Designing a nanobody against an NfeD-like domain

The target is an NfeD-like C-terminal domain-containing protein from Pseudonocardiaceae, and the sequence used here may be just one domain of it.

Target sequence: MRAVDRSGAPDDPADPPVREPGRPRRTGAAEQATVHTMHADGSVTLLSDGGVLFDAGAAAVAEGGWRALRPGQRVTVLRRGRVVVAVVHPV

The site of interest is a surface of beta strands, bordered by loops and a short helical stretch, with a mixture of charged and nonpolar side chains. The binder is a 117-residue nanobody with three variable loops, CDR1, CDR2 and CDR3, set on a framework.

Starting sequence: QVQLAESGGGLVQPGGSLRLSCSASGGTLPLIYMGWYRQAPGKQRELVASILNGGGDKTNYADSVKGRFTISRDNVEKRVYLEMNNLKPEDTAVYYCNAFDGVDLYWGQGTQVTVSS

All structures and outcomes here are computational predictions, and none has been tested by experiment. Residues are numbered sequentially along each chain, without an antibody numbering scheme. Mutations are always in the binder, and each candidate is made from and compared with the parent sequence, the best design up to that point. The starting nanobody cannot be placed on the target with confidence.

Candidate 1. What happens when Val103, in CDR3, is mutated to Glu? With no reliable starting pose, the valine has no contacts that can be assigned. Result: The mutation is predicted to improve binding, and Glu103 enters the parent sequence. It packs against the target's Arg80 and makes a backbone hydrogen bond to it. A longer, polar side chain may suit this arginine's surroundings better than a short, nonpolar one, although no salt bridge appears.

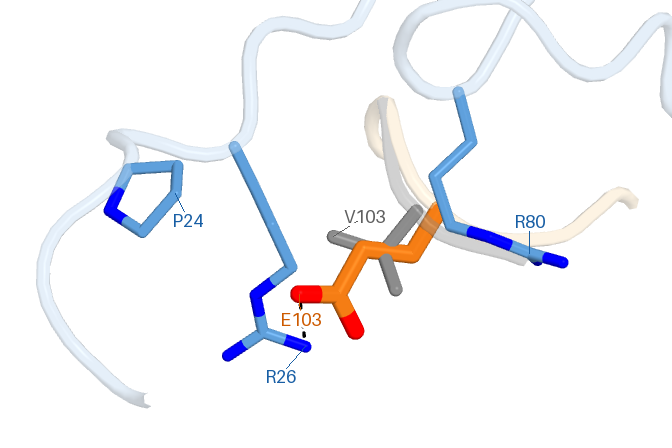
Val103 to Glu beside target Pro24, Arg26 and Arg80, with the old side chain in gray, the new one in orange and target residues in blue. Only one of the repeated predictions is pictured each time, with dashes for its possible hydrogen bonds; the text follows the consensus of the predictions, so the two can differ.

Candidate 2. How does the design respond to Glu103 to Ile? The glutamate lies against target Arg80, with a backbone hydrogen bond between them. Result: This change is predicted to impair binding, so Glu103 stays. The model no longer settles on a dependable pose. Isoleucine is branched and nonpolar like the original valine, which suggests that this kind of side chain is a poorer match here.

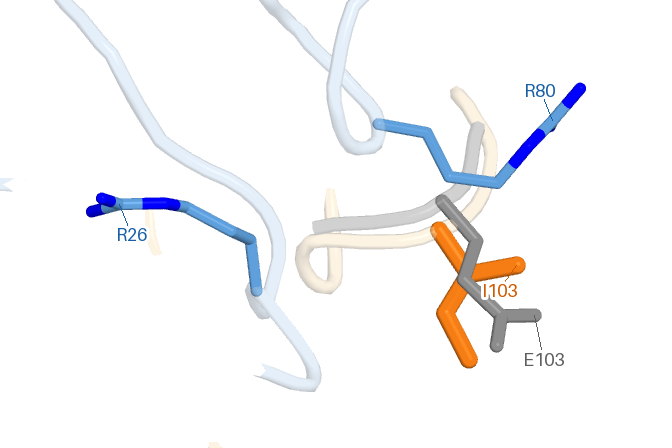
Glu103 to Ile, with target Arg26 and Arg80.

Candidate 3. What does Gly54 to Phe do in CDR2? The glycine has no consistent contact with the target. Result: Binding is predicted to improve, and Phe54 is carried forward. The ring only grazes target Ala30, Glu31 and Gln32. Elsewhere, binder Ile32 moves from target Gly28 to Ala29, binder Lys58 gains target Val91, and binder Tyr33 loses target Thr76 and Val91. The ring may cover surface that glycine cannot reach, though its contacts are too light to make that certain.

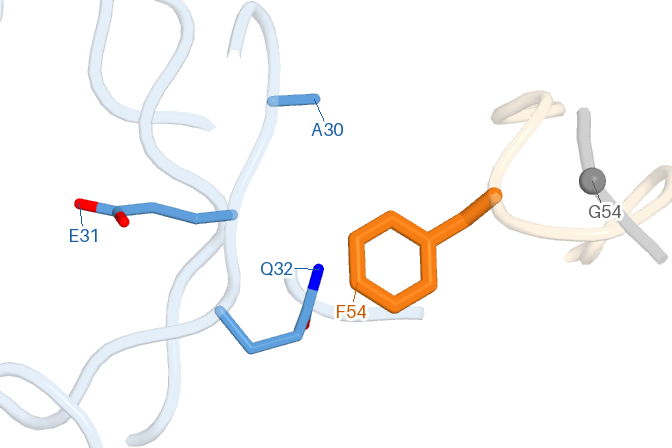
Gly54 to Phe, with target Ala30, Glu31 and Gln32.

Candidate 4. What follows from Met34 to Gln, in CDR1? The methionine does not steadily touch the target. Result: The mutation is predicted to be deleterious and is not kept. Glutamine makes no steady contact either, although binder Gly102 gains a backbone-to-backbone hydrogen bond with target Gly28. The contacts do not explain this outcome.

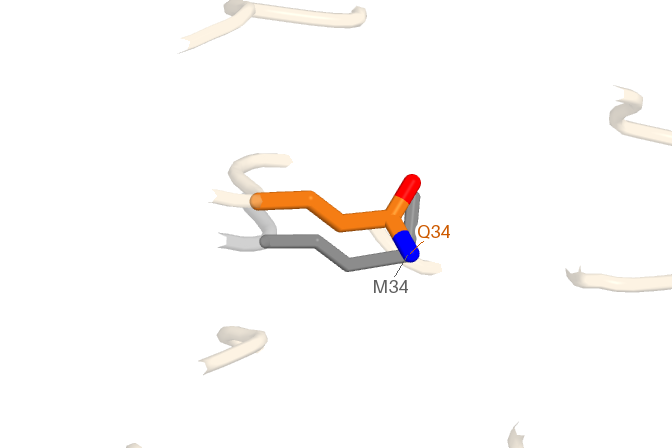
Met34 to Gln, with no target residue near enough to be drawn.

Candidate 5. How do Phe54 to Asp, Asp57 to Gly and Glu103 to Val fare together? In CDR2, Phe54 brushes target Ala30, Glu31 and Gln32, while Asp57 has no regular partner. In CDR3, Glu103 engages target Arg80. Result: The combination is predicted to diminish binding, and the parent sequence stands. Neither Asp54 nor Gly57 holds a contact, whereas Val103 keeps both the packing and the backbone hydrogen bond to Arg80. Those interactions therefore do not require glutamate. Losing the ring at 54 is a plausible cost, but the three effects cannot be separated.

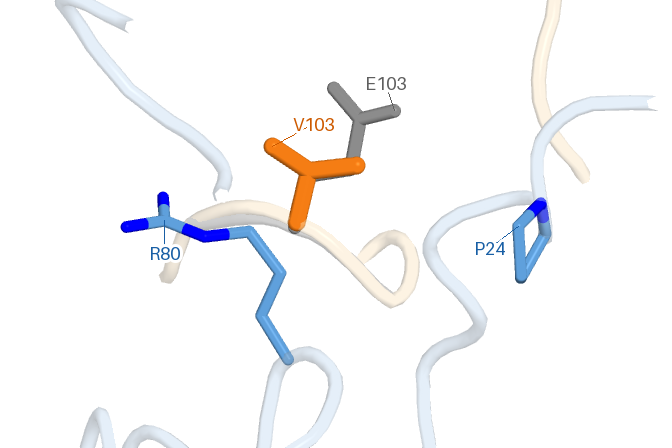
Glu103 to Val, with target Pro24 and Arg80.

Candidate 6. What is the effect of Leu29 to Tyr, Asn53 to Asp and Asp104 to Glu, one in each CDR? Leu29 lightly touches target Arg26, Asn53 has no lasting contact, and Asp104 forms a salt bridge with target Arg80. Result: Together they are predicted to boost binding greatly, and all three join the parent sequence. The pose shifts. Tyr29 packs against target Arg23, Asp53 has no steady partner, and Glu104 only skims Arg80, without the salt bridge. Aromatic rings often lie well against arginine, but the gain may equally come from the adjusted pose, and no single mutation can be credited.

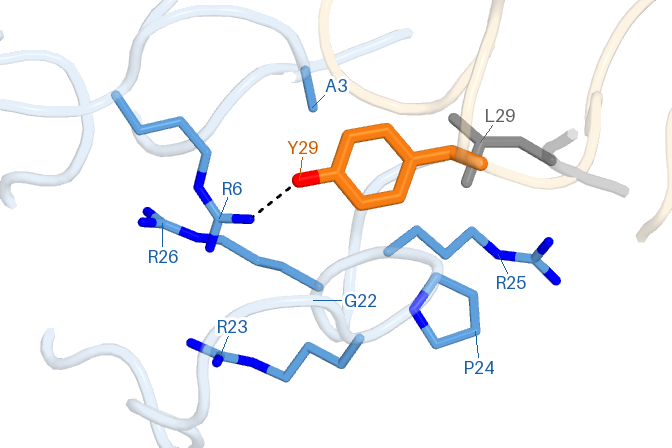
Leu29 to Tyr, with target residues including Arg23, Pro24, Arg25 and Arg26.

Candidate 7. What happens with Asn98 to Lys, at the base of CDR3? The asparagine is in marginal contact with target Glu63. Result: Lysine is predicted to impair binding, and Asn98 remains. Lys98 forms a salt bridge with Glu63 and a hydrogen bond to its backbone, while binder Tyr29 loses target Arg23. The new pairing looks attractive, but it may not repay the cost of stripping water from a charged side chain and fitting it into the interface.

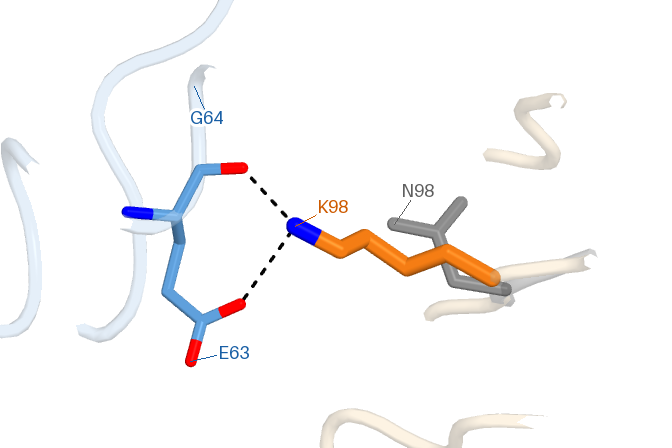
Asn98 to Lys, with target Glu63 and Gly64.

Candidate 8. How does CDR3 respond to Phe100 to Ile, Glu103 to Ser and Glu104 to Val? Phe100 rests on target Leu78, Arg79 and Val85. Glu103 packs against and hydrogen-bonds to target Arg80, which Glu104 just reaches. Result: The set is predicted to be strongly deleterious and is discarded. The nanobody adopts a different pose, in which Ile100 packs on target His36, Ser103 makes a backbone hydrogen bond to it and Val104 grazes it. The original residues probably help locate CDR3 on the strand bearing Leu78 to Arg80, though their individual shares are unknown.

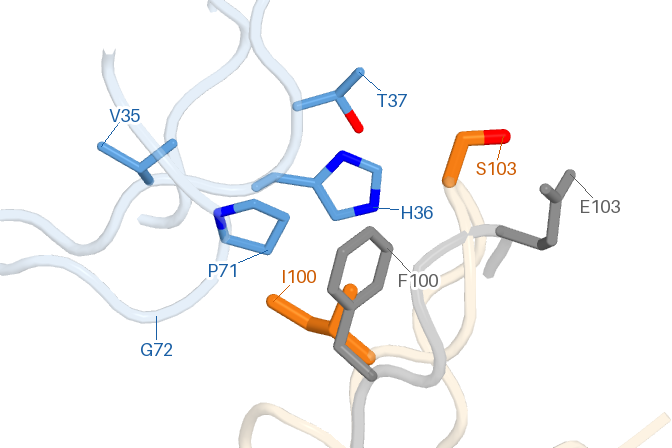
Glu103 to Ser and Phe100 to Ile, with the old binder laid onto the new pose, near target Val35, His36, Thr37, Pro71 and Gly72.

Candidate 9. What does reversing a charge with Glu103 to Lys do? The glutamate has its packing and backbone hydrogen bond with target Arg80. Result: The swap is predicted to be neutral, and the parent sequence retains Glu103. Lysine preserves both interactions, so negative charge seems unnecessary in this background. What the two residues share is a long, flexible chain with a polar tip, which may be the more useful feature.

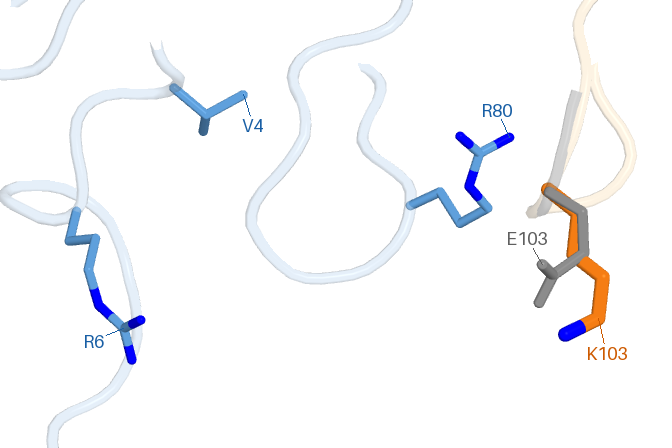
Glu103 to Lys, with target Val4, Arg6 and Arg80.

Candidate 10. What comes of Leu52 to Asn, in CDR2? The leucine packs against target Thr76. Result: Predicted binding diminishes sharply, and Leu52 is kept. No trustworthy pose remains. Asparagine is fairly close to leucine in size but polar, so the likely loss is a nonpolar contact that helps seat CDR2 on the target's strands.

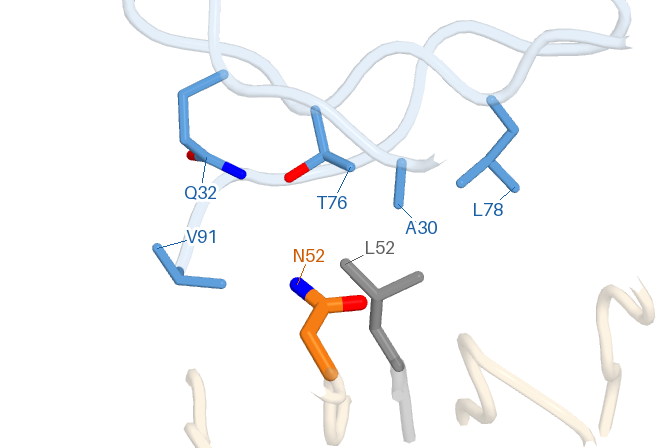
Leu52 to Asn, with target Ala30, Gln32, Thr76, Leu78 and Val91.

Candidate 11. How do Thr28 to Phe and Tyr33 to Trp affect CDR1? Thr28 has no steady contact, while Tyr33 sits on target Leu78 and Val88. Result: The pair is predicted to impair binding severely and is not adopted. Phe28 finds no partner. Trp33 keeps Leu78 and Val88 and adds target Thr76, His89 and Val91, but the pose shifts. Binder Tyr37 trades target Gly64 for His89, binder Tyr29 leaves target Arg23, and binder Phe54 leaves target Ala30. The larger ring may push its neighbours out of place, although Phe28 could also contribute.

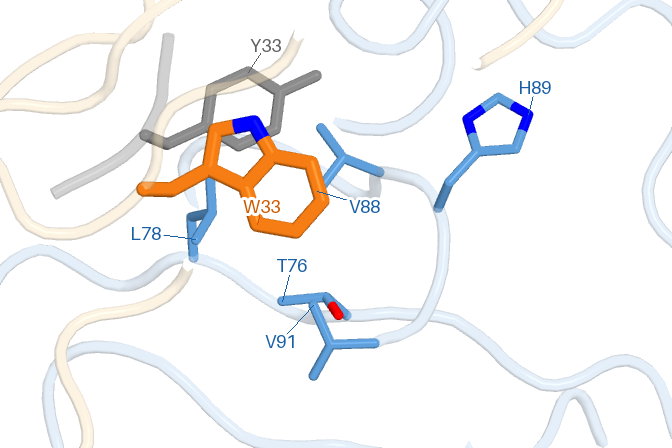
Tyr33 to Trp, with target Thr76, Leu78, Val88, His89 and Val91.

Candidate 12. What is the effect of Asp101 to Ser, in CDR3? The aspartate makes no consistent target contact. Result: Binding is predicted to stay about the same, and the parent sequence is unchanged. Serine also lacks a partner, but the pose moves. Binder Ile32 gains target Gly28 and binder Glu46 forms a salt bridge with target Arg67, while binder Tyr29 and Glu103 lose their packing on target Arg23 and Arg80, respectively. These gains and losses may roughly cancel.

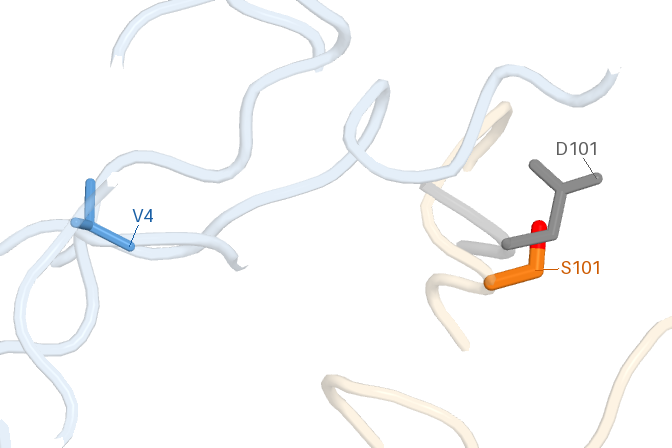
Asp101 to Ser, with target Val4.

Candidate 13. What happens when Gly102, also in CDR3, becomes Asn? The glycine lies just within reach of target Ala29, Arg79 and Arg80. Result: This mutation is predicted to be highly deleterious, so Gly102 stays. Asn102 packs on target Ala29, and binder Tyr29 loses target Arg23. Glycine takes up little room and allows unusual backbone angles, so a side chain here may crowd the target or strain the loop.

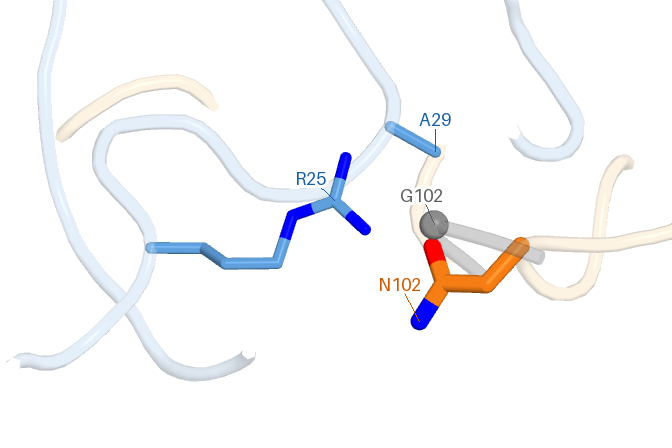
Gly102 to Asn, with target Arg25 and Ala29.

Candidate 14. How does Leu52 to Phe fare? The leucine's packing partner is target Thr76. Result: A large drop in binding is predicted, and the parent sequence keeps leucine. Phe52 reaches target Ala30 and Val91 as well as Thr76, and binder Glu46 pairs with target Arg67. However, binder Phe54 loses target Ala30 and Gln32, and binder Tyr29 loses target Arg23. The new ring seems to compete with Phe54 for space. Taken with the asparagine result, this suggests that both size and nonpolar character matter at 52.

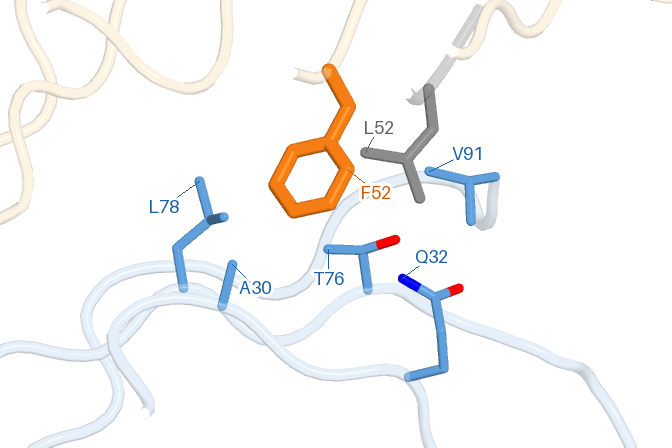
Leu52 to Phe, with target Ala30, Gln32, Thr76, Leu78 and Val91.

Candidate 15. What do Leu31 to Phe and Met34 to Gln do together in CDR1? Neither original residue is in steady contact with the target. Result: The pair is predicted to be beneficial, and both mutations pass into the parent sequence. Neither new side chain holds a contact, but the pose shifts. Binder Ile32 packs on target Gly28, binder Gly102 forms a backbone-to-backbone hydrogen bond with that same glycine, and binder Tyr29 releases target Arg23. The effect is probably indirect, through the shape of CDR1. Gln34 alone is unfavorable in candidate 4, despite bringing the same hydrogen bond, so the difference may lie in Phe31 or in the mutations adopted since.

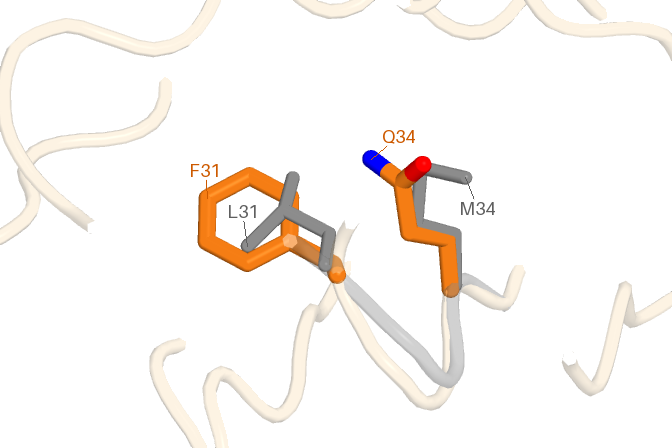
Leu31 to Phe and Met34 to Gln, with no target residue close enough to show.

Candidate 16. What follows from Leu105 to Phe, in CDR3? The leucine packs against target Glu63. Result: The change is predicted to diminish binding markedly and is dropped. Phe105 still touches Glu63 and extends to target Leu78 and Ala86, but the salt bridge between framework Arg45 and target Glu63 disappears. The bulkier ring may disturb the arrangement around that glutamate, at a cost the extra packing does not cover.

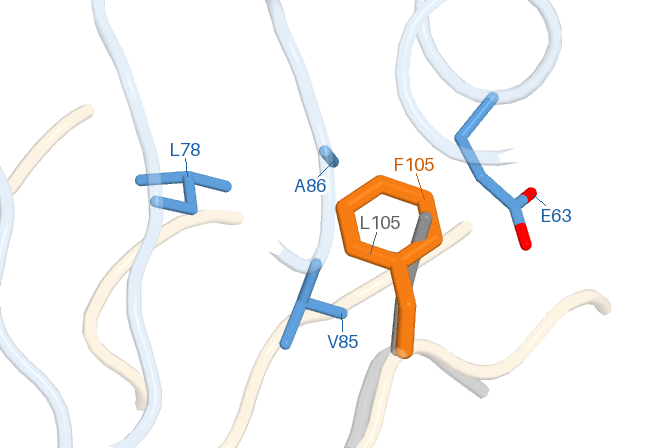
Leu105 to Phe, with target Glu63, Leu78, Val85 and Ala86.

Candidate 17. How does the design respond to Gly26 to Leu with Tyr33 to Gly, both in CDR1? Gly26 has no regular contact, and Tyr33 covers target Leu78 and Val88. Result: These mutations are predicted to impair binding heavily, and neither is kept. The model can no longer place the nanobody reliably. Removing the ring from a nonpolar patch is the likelier cause, but replacing Gly26 may also distort the loop.

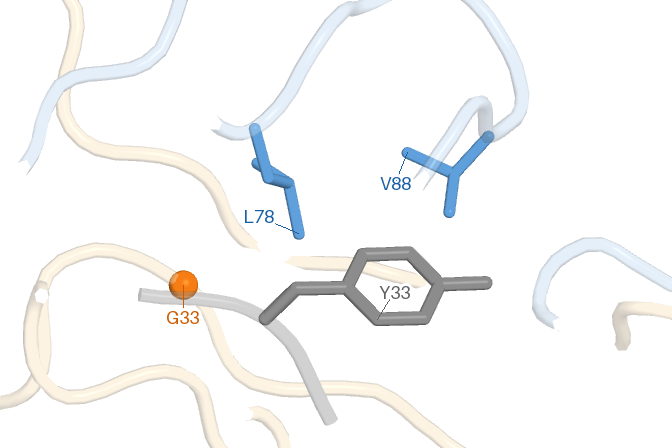
Tyr33 to Gly, with target Leu78 and Val88.

Candidate 18. What does Phe54 to Glu do? In the current parent sequence, this CDR2 ring packs on target Ala30, Gln32 and Val91. Result: Glutamate is predicted to be strongly deleterious, and Phe54 remains. Glu54 keeps only a faint contact with Val91, and binder Arg45 loses its salt bridge to target Glu63. A charged side chain probably cannot replace the ring's broad nonpolar face, which agrees with candidates 3 and 5.

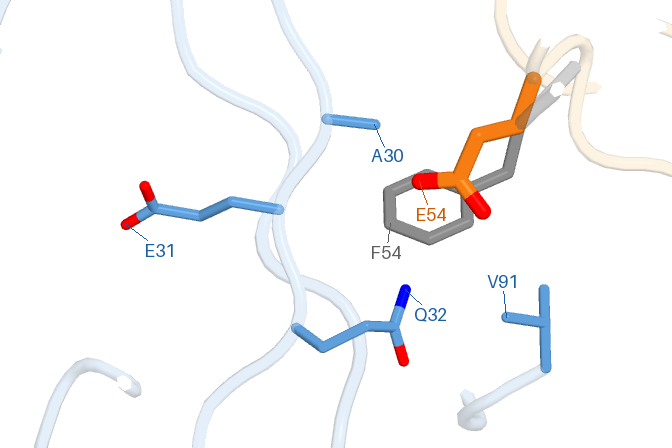
Phe54 to Glu, with target Ala30, Glu31, Gln32 and Val91.

Candidate 19. What is the effect of Gly27 to Ala in CDR1 with Leu52 to Glu in CDR2? Gly27 has no steady partner, while Leu52 lies against target Thr76. Result: The candidate is predicted to diminish binding greatly, and the parent sequence stands. Ala27 makes no steady contact, and Glu52 exchanges the Thr76 packing for a hydrogen bond to target Gln32. Binder Ile32 gains target Ala29, but binder Phe54 loses target Ala30 and Gln32, and the salt bridge from binder Arg45 to target Glu63 breaks. Ala27 may play a part, yet the result fits the other substitutions at 52 in pointing to a preference for leucine.

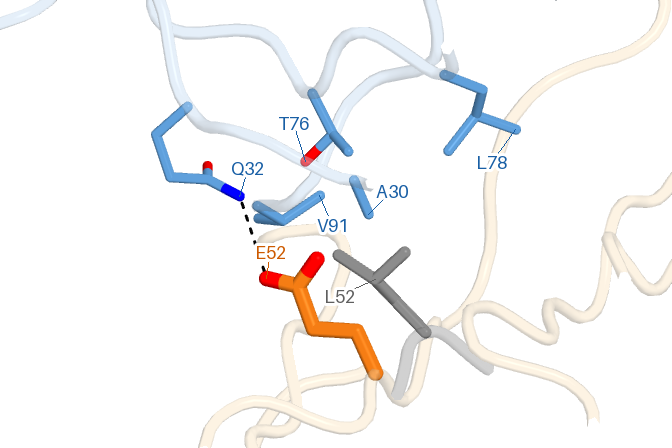
Leu52 to Glu, with target Ala30, Gln32, Thr76, Leu78 and Val91.

The best design overall is candidate 15, which has a confidently modelled interface and is predicted to bind far better than the start. It carries Leu29 to Tyr, Leu31 to Phe, Met34 to Gln, Asn53 to Asp, Gly54 to Phe, Val103 to Glu and Asp104 to Glu.

Final sequence: QVQLAESGGGLVQPGGSLRLSCSASGGTYPFIYQGWYRQAPGKQRELVASILDFGGDKTNYADSVKGRFTISRDNVEKRVYLEMNNLKPEDTAVYYCNAFDGEELYWGQGTQVTVSS

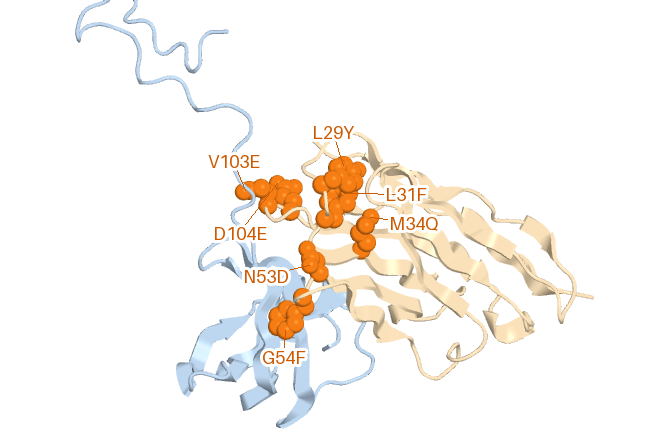
The final complex, with the target in pale blue, the binder in pale orange and the side chains that differ from the start as orange spheres.

What does this target want from a binder? The predictions favor closely fitted nonpolar side chains across its strands. The binder's Tyr33 covers target Leu78 and Val88, Phe100 covers Leu78, Arg79 and Val85, Leu52 meets Thr76, and Phe54 spans Ala30, Gln32 and Val91. Single mutations support leucine at 52 and an aromatic ring at 54, while the evidence for Tyr33 and Phe100 comes from combined changes. In CDR3, the predictions favor glycine at 102, bonded through its backbone to target Gly28, a long polar residue of either charge at 103 against target Arg80, and leucine at 105 beside target Glu63.

Other modelled contacts complete the interface, though none is tested by direct mutation. In the binder's framework, Arg45 and Trp107 engage target Glu63, Glu46 pairs with target Arg67, Tyr37 and Leu47 rest on target Gly64 and His89, and Asn60 hydrogen-bonds to the backbone of target Pro90. In its loops, Ile32 packs on target Arg26 and Gly28, and Lys58 on target Val91.

The predictions argue against polar residues at binder position 52, acidic ones at 54, lysine at 98, asparagine at 102 and isoleucine at 103. They also disfavor larger rings at 52, 105 and possibly 33, where each added contact comes with losses elsewhere. Above all, they favor side chains that fit while leaving the surrounding interface in place.